# A minibinder against a hotdog fold thioesterase

The target, a hotdog fold thioesterase from Actinomycetota: MDNEELLRIYHDRGEGALDKKMGIKIILAEPGRMIGTMPVEGNTQPMGILHGGASVVLAETLGSFGTWIHAGADRKVVGIEINATHHKAATSGLITGTATAISLGKTLCSWDIVLTNEQGERTCTARLTCLILAER

The starting design, a 78-residue minibinder: MAESDEERRRRRRLRERIYDLAIELAQVVWRVTGDAEAMYREVSRYMAKVRRYIRRGELEEAIEELERAIREYRRRLQ

Backbone model:
Amino acid sequence: MDNEELLRIYHDRGEGALDKKMGIKIILAEPGRMIGTMPVEGNTQPMGILHGGASVVLAETLGSFGTWIHAGADRKVVGIEINATHHKAATSGLITGTATAISLGKTLCSWDIVLTNEQGERTCTARLTCLILAER
Amino acid sequence: MAESDEERRRRRRLRERIYDLAIELAQVVWRVTGDAEAMYREVSRYMAKVRRYIRRGELEEAIEELERAIREYRRRLQ
Repeated sequence: MDNEELLRIYHDRGEGALDKKMGIKIILAEPGRMIGTMPVEGNTQPMGILHGGASVVLAETLGSFGTWIHAGADRKVVGIEINATHHKAATSGLITGTATAISLGKTLCSWDIVLTNEQGERTCTARLTCLILAER
Repeated sequence: MAESDEERRRRRRLRERIYDLAIELAQVVWRVTGDAEAMYREVSRYMAKVRRYIRRGELEEAIEELERAIREYRRRLQ
């Protein structure tokens, strides 16, 4: 199964139901590199700026799907740790997340995720560790 | 035969350019459509071609495809 089919499944079959509610889309999926987007609209906290937790969801999605691509379609993947630092508020537009693999192992994957606004400014830095579950 | 260090660095630079352009395309298409589903439908058509170019090692062609798409959508914003 190639990456295009995996992305279609992600977007069409209700996988990532939270992602769908949030308007999260994965626009590029390569081994070790994931790029996705999320609108600020609909994902704000009460003061009208992007919710910090929304950024974490985008980061989780990118690293988890990137791990799934590495592990193979028949494997189960779970995120086991994520951390994030929020650098800059975002009030409108499209947020871009870029995940770059730090390590792609048989059991564990780790990802560096950077979120940027439309001006290319860093809004969030995250790191995700995923576990690839044992084969059945 | 073996790819030189310079050739590997060049290919890495072209891939990073492709990634930057994909982001730019998504941004400009988002501004035109205002909707995540519509944006994805439009962007995914171009990204399907881009992925094929990347698999073939045709990185300059991928860049040209993205640059054309971005110009098209930027005109629609005027």

The site centered on target strands carrying Lys25, Ile27, Leu28, Arg33, Ile35, Leu94 and Thr96. Around them lay a helix bearing Glu4, Leu7 and His11, and a loop bearing Glu118. The binder met this surface with two helices.

All structures and changes in binding were computed, not measured. Each variant was built on the best design so far, the incumbent, and compared with it.

## The strand surface and its polar rim

Binding after Glu3Leu+Ala36Ser was predicted to be about the same. Binder position 3, in a loop, made no lasting contact as either residue. On helix 2, Ser36 kept the alanine's contacts with target Gly23 and Lys25 and added a hydrogen bond to the Gly23 backbone. That bond may only have repaid the cost of taking a hydroxyl out of water.

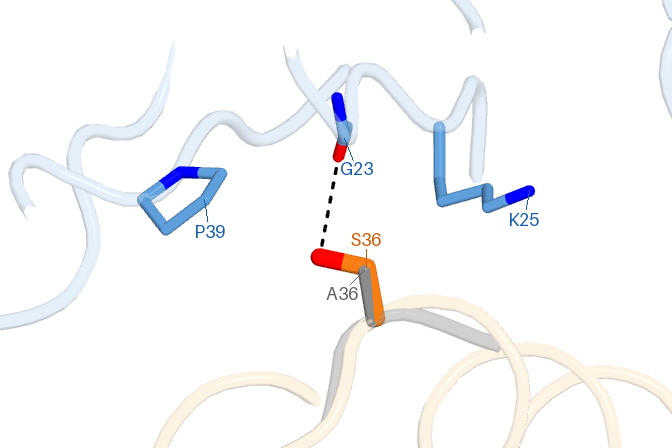
Ala36Ser near target Gly23, Lys25 and Pro39, with the old side chain gray, the new one orange and target residues blue. Dashes in these pictures mark polar contacts in a single prediction; a bond that most other predictions lack is treated as absent in the text.

The Tyr19Glu variant looked like a worse binder than the incumbent in the predictions. The helix 1 tyrosine had rested on target Leu28, Arg33 and Ile35. Glutamate formed a salt bridge with Arg33, but gave up Leu28 and put negative charge near target Glu30. Binder Glu16 also lost its own bridge to Arg33, and binder Met47 lost Leu28. A broad ring probably suited this partly nonpolar patch better than another acid.

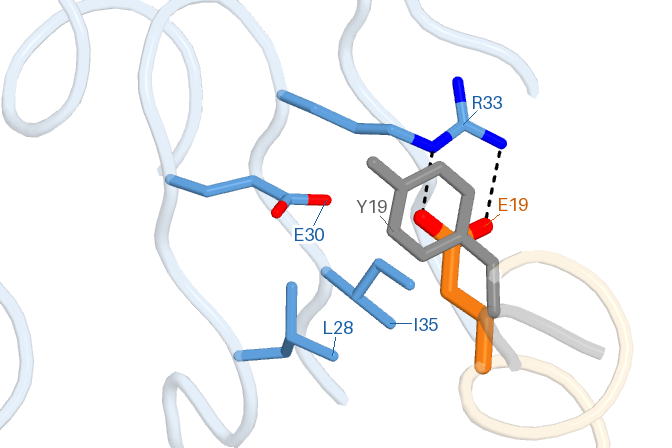
Tyr19Glu with target Leu28, Glu30, Arg33 and Ile35.

Arg51Lys seemed not to matter for predicted binding. Lysine on helix 2 still lay against target Glu4 but lacked the arginine's salt bridge to it, suggesting that this ion pair contributed little.

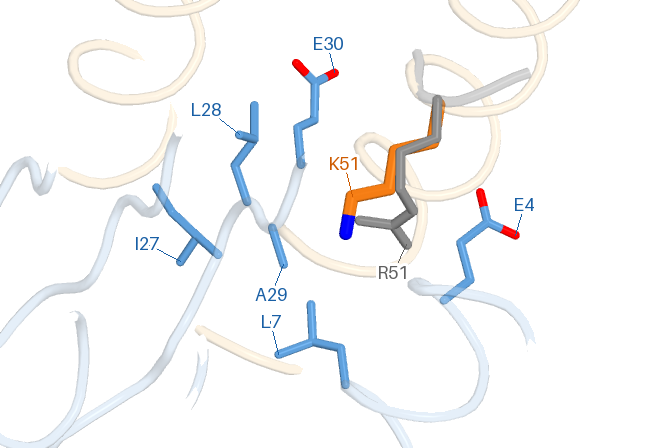
Arg51Lys among target Glu4, Leu7, Leu28 and Ala29.

Modelled binding after Gln27Glu was weaker. Both side chains reached from helix 1 to target Glu118, so the contacts alone did not explain the result. A likely cause was the new negative charge beside an acidic target residue.

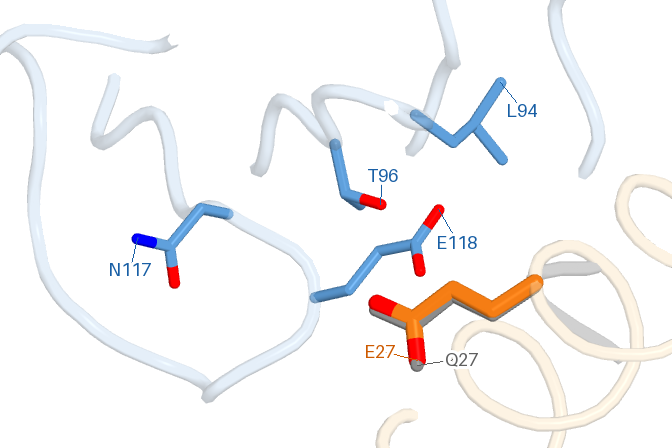
Gln27Glu near target Leu94, Thr96, Asn117 and Glu118.

The Arg31Gln variant was predicted to bind neither better nor worse than the incumbent. On helix 1, a salt bridge with target Glu118 became a hydrogen bond to the same residue. Positive charge was apparently dispensable here.

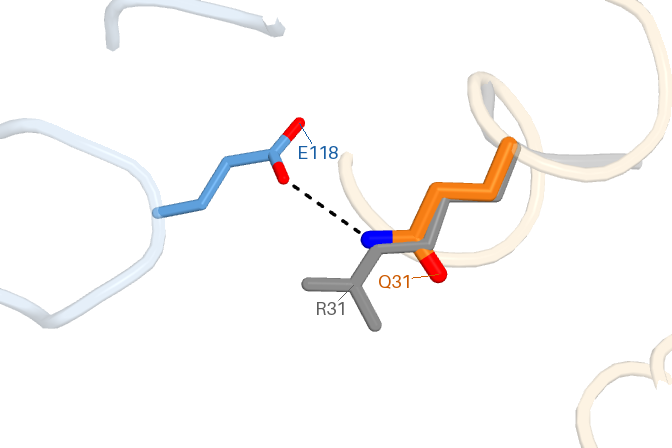
Arg31Gln beside target Glu118.

## Around Pro39, His11 and Ile35

Trp30Ile+Glu37Leu seemed to hurt predicted binding severely. Trp30 on helix 1 had covered target Pro39 and Leu94, while Glu37 on helix 2 had paired with target Lys25. The variant could not be placed reliably on the target, leaving no new contacts to read. Losing the broad indole ring was a plausible cause, but neither mutation was tested alone.

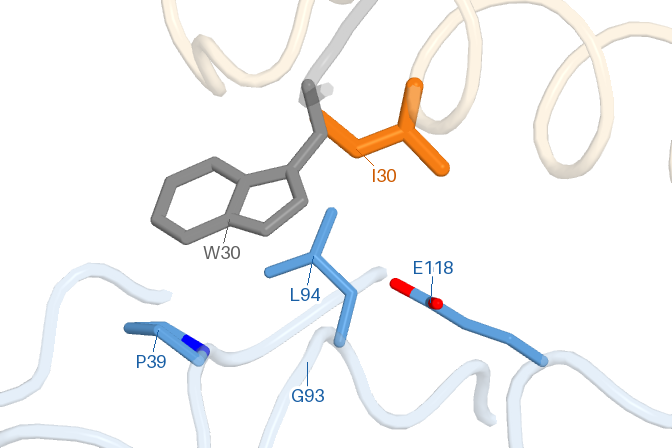
Trp30Ile with target Pro39, Gly93, Leu94 and Glu118.

Computed binding after Tyr40His was essentially unchanged. Like the tyrosine, histidine on helix 2 sat against target His11 and Lys25, and it added hydrogen bonds to His11 and the backbone of target Ile26. A smaller, more polar ring seemed an adequate substitute.

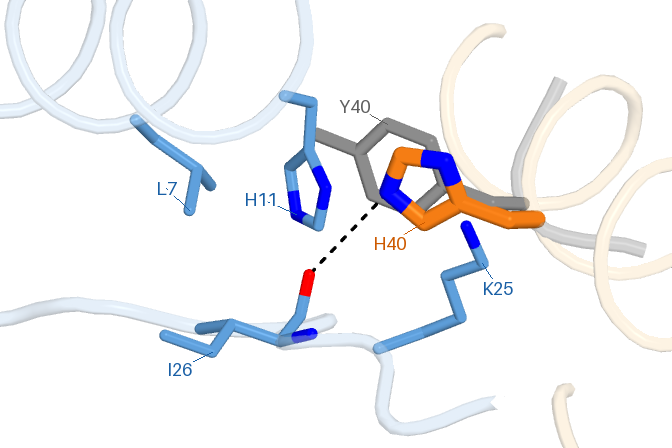
Tyr40His near target His11, Lys25 and Ile26.

The Ile23Trp+Arg31Glu variant looked like a far worse binder, with no dependable arrangement predicted for the complex. Ile23 on helix 1 had nestled against target Ile35 and Thr96, where tryptophan may have been too bulky. Glu31 put an acid in place of the binder's partner for target Glu118, inviting repulsion. Either change could have been responsible.

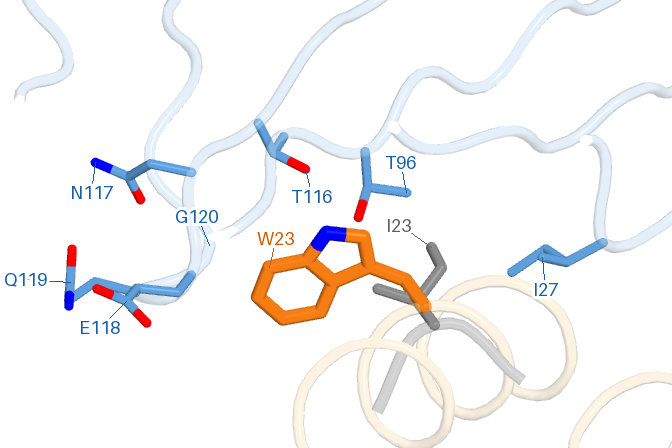
Ile23Trp with target Ile27, Thr96, Asn117 and Glu118.

Arg31Gln+Tyr40Ile seemed very harmful to predicted binding, and its position on the target was likewise uncertain. Because Arg31Gln had been tolerated alone, suspicion fell on Tyr40Ile. A branched aliphatic side chain probably could not replace a flat, polar ring against target His11 and Lys25.

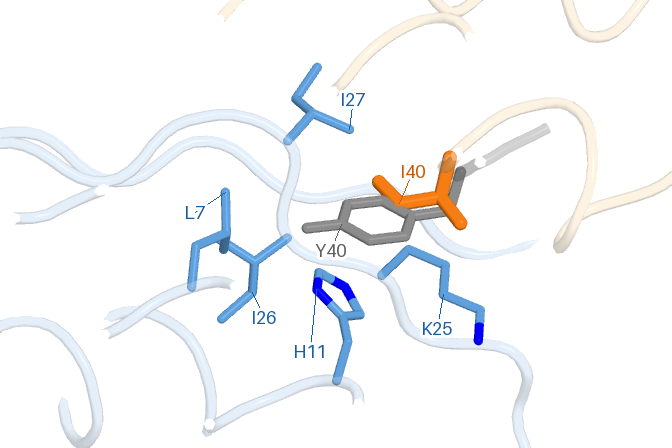
Tyr40Ile near target His11, Lys25, Ile26 and Ile27.

Binding after Glu16Asp+Trp30Val was predicted to be much weaker. On helix 1, the shorter Asp16 only grazed target Arg33, losing the salt bridge, and Val30 reached target Leu94 but not Pro39. Binder Arg31, Ala36 and Met39 also lost contact with target Glu118, Gly23 and Lys25, respectively. Shortening both side chains appeared to loosen the interface broadly, though their shares could not be separated.

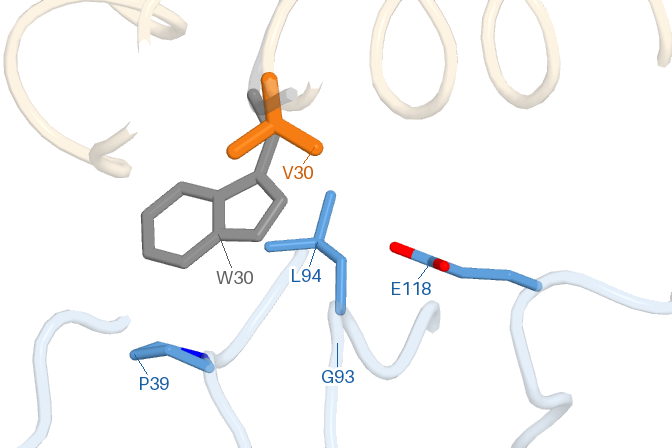
Trp30Val with target Pro39, Gly93, Leu94 and Glu118.

## Lys25 and the Ile27–Leu28 patch

The Glu37Phe variant looked about as good as the incumbent in the modelling. Phenylalanine merely brushed target Lys25, where glutamate had formed a salt bridge, and binder Met39 lost contact with that lysine too. The bridge seemed expendable, as solvent-exposed ion pairs often are.

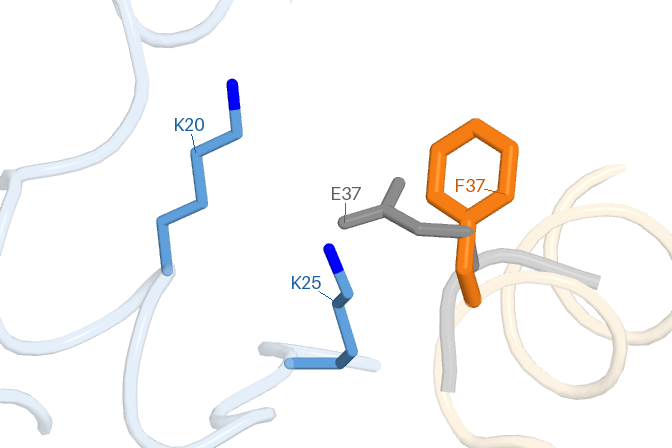
Glu37Phe near target Lys20 and Lys25.

Ala22Tyr seemed to hurt predicted binding. The helix 1 alanine had been just within reach of target Ile27 and Leu28. Tyrosine pressed against Leu28, but binder Val43 lost Ile27 and binder Met47 lost Leu28. The ring probably crowded helix 2 away from the patch, costing more than it added.

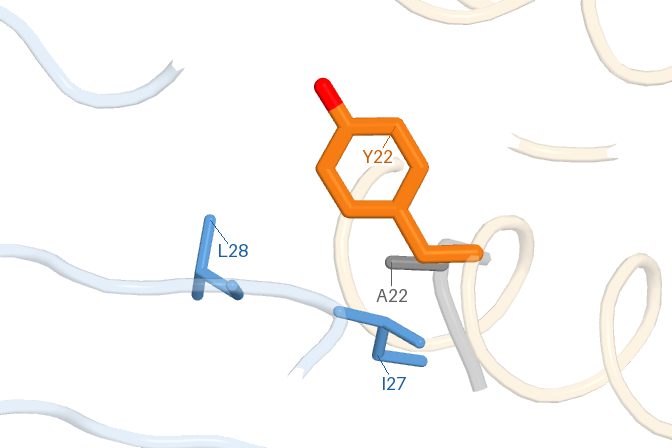
Ala22Tyr beside target Ile27 and Leu28.

Predicted binding after Met47Ala was weaker. Methionine had extended from helix 2 to target Leu28, whereas alanine made no persistent contact. Binder Gln27 gained contact with target Leu94, as it had with Tyr19Glu and Ala22Tyr, but this apparently did not make up for the lost nonpolar cover on Leu28.

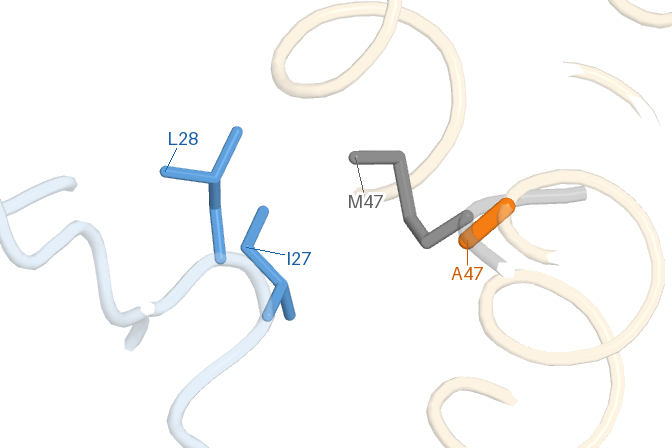
Met47Ala beside target Ile27 and Leu28.

The Glu37Tyr variant was computed to be neither a better nor a worse binder than the incumbent. Tyrosine lay along target Lys25 in place of the salt bridge, and binder Arg51 stopped leaning on target Glu4. Together with Glu37Phe, this suggested that position 37 needed no charge and gained nothing from a ring.

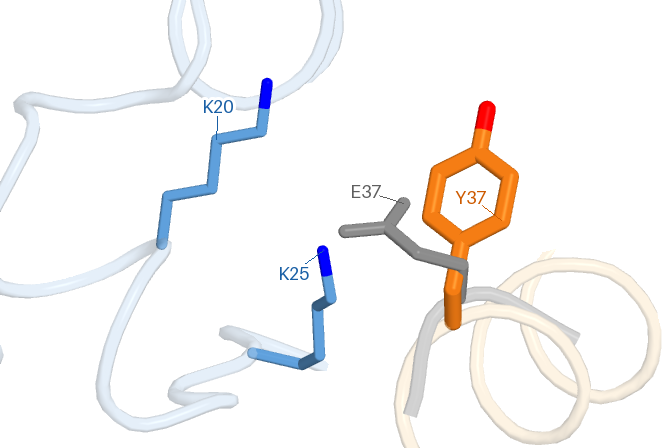
Glu37Tyr near target Lys20 and Lys25.

## The acidic edges at Glu30 and Glu118

Arg15Lys+Arg31Lys seemed to help predicted binding, and the variant became the incumbent. The helix 1 arginines had formed salt bridges with target Glu30 and Glu118, respectively, yet neither lysine kept a regular contact, and binder Met39 lost target Lys25. Meanwhile, binder Gln27 settled against target Leu94 and hydrogen-bonded to its backbone and to target Thr96. These bonds may have been the gain, since contact with Leu94 alone had also appeared in variants predicted to be weaker.

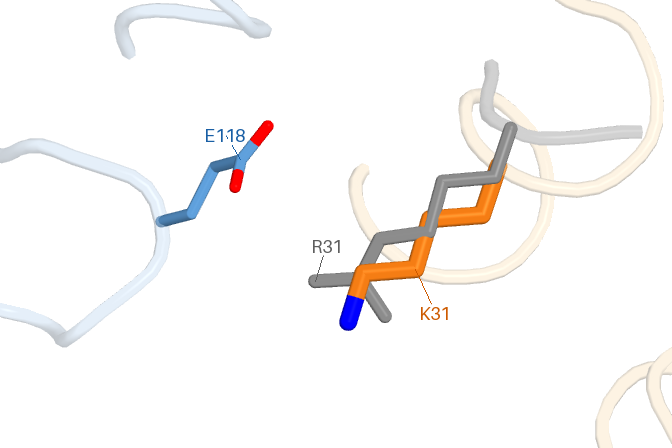
Arg31Lys beside target Glu118.

Modelled binding after the reversion Lys15Arg was about the same, so Lys15 stayed. Arginine restored the salt bridge with target Glu30 to no evident benefit. This pointed to Arg31Lys as the source of the preceding gain. Lysine may have left binder Gln27 freer to settle by disengaging from target Glu118, which both arginine and glutamine at position 31 had held.

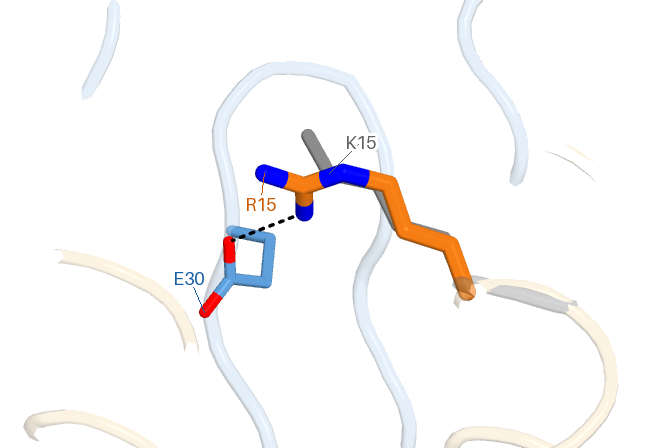
Lys15Arg beside target Glu30.

## Where helix 2 met the target's helix

The Arg51Met variant looked like a better binder in the predictions and replaced the incumbent. Arginine had been touching only target Glu4. Methionine kept that contact and reached target Leu7, Leu28 and Ala29. Binder Tyr40 and Met47 also gained contact with target Ile27, and binder Ala36 with target Pro39. A flexible, uncharged side chain could apparently enter a nonpolar recess that arginine and lysine had left unused, seating helix 2 more closely.

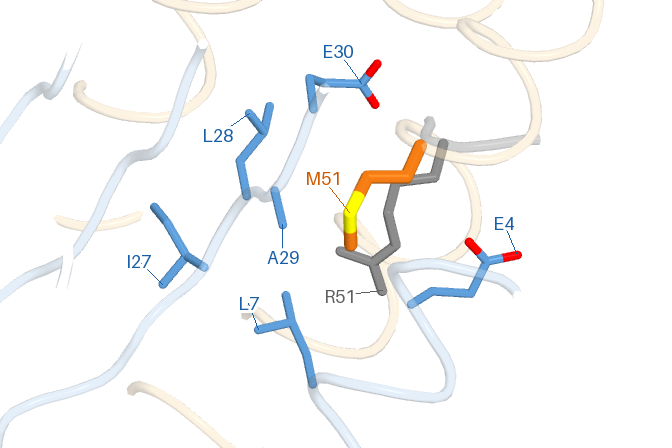
Arg51Met among target Glu4, Leu7, Leu28 and Ala29.

Tyr40Asp+Arg55Lys seemed to damage predicted binding greatly. Asp40 retained target Lys25 but lost His11 and Ile27. Farther along helix 2, Lys55 kept a salt bridge with target Asp2, but lost the arginine's close packing there and its bridge to target Glu4. Binder Ala36, Met39 and Met47 came away from target Pro39, Leu94 and Ile27, respectively, although binder Tyr19 gained a hydrogen bond to target Glu30. Loss of the ring fitted the Tyr40Ile result, but Arg55Lys may also have contributed.

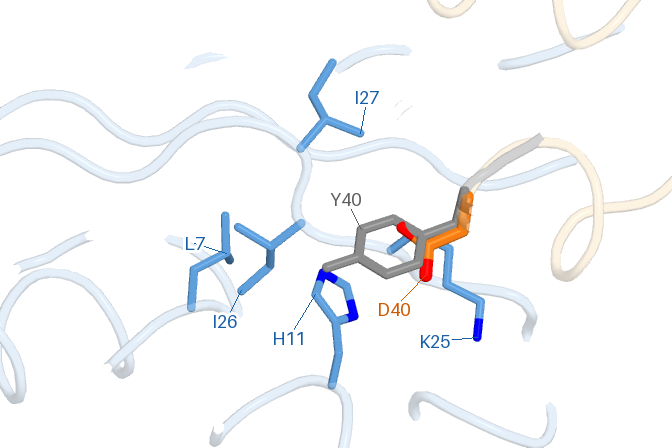
Tyr40Asp near target His11, Lys25 and Ile27.

## What the target favored

The best design carried Arg15Lys+Arg31Lys+Arg51Met. It was predicted to bind far better than the starting design, with a confidently modelled interface.

Its sequence: MAESDEERRRRRRLKERIYDLAIELAQVVWKVTGDAEAMYREVSRYMAKVMRYIRRGELEEAIEELERAIREYRRRLQ

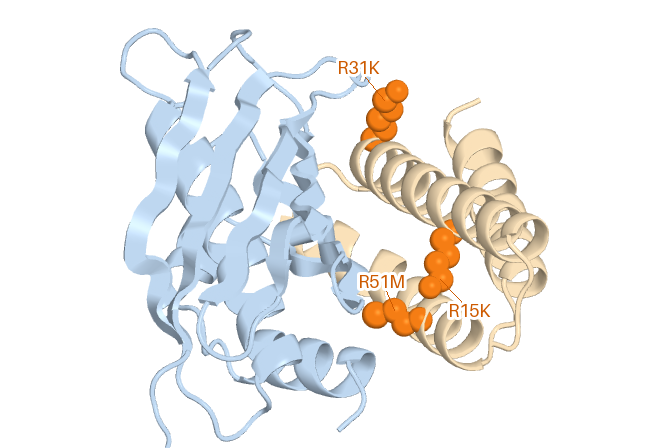
The final complex, with the target pale blue, the binder pale orange and side chains that differ from the start shown as orange spheres.

The predictions favored nonpolar cover around target Leu28, supplied by binder Tyr19, Met47 and Met51, with the last also reaching target Leu7 and Ala29. They favored a neutral glutamine at binder position 27 to hydrogen-bond with target Leu94 and Thr96, lysine at position 31, and a polar ring, tyrosine or histidine, at position 40 against target His11 and Lys25. Binder Trp30 over target Pro39 and Leu94, and binder Ile23 on target Ile35 and Thr96, also looked worth keeping. That evidence came only from paired mutations, as did the case for binder Glu16 and Arg55.

The salt bridges made by binder positions 15, 31, 37 and 51 appeared optional, and extra hydrogen bonds at positions 36 and 40 brought no predicted gain. The predictions argued against acids on the binder near target Glu30 or Glu118, against shrinking the large side chains that covered the site, and against bulk at binder position 22, where a new contact displaced existing ones.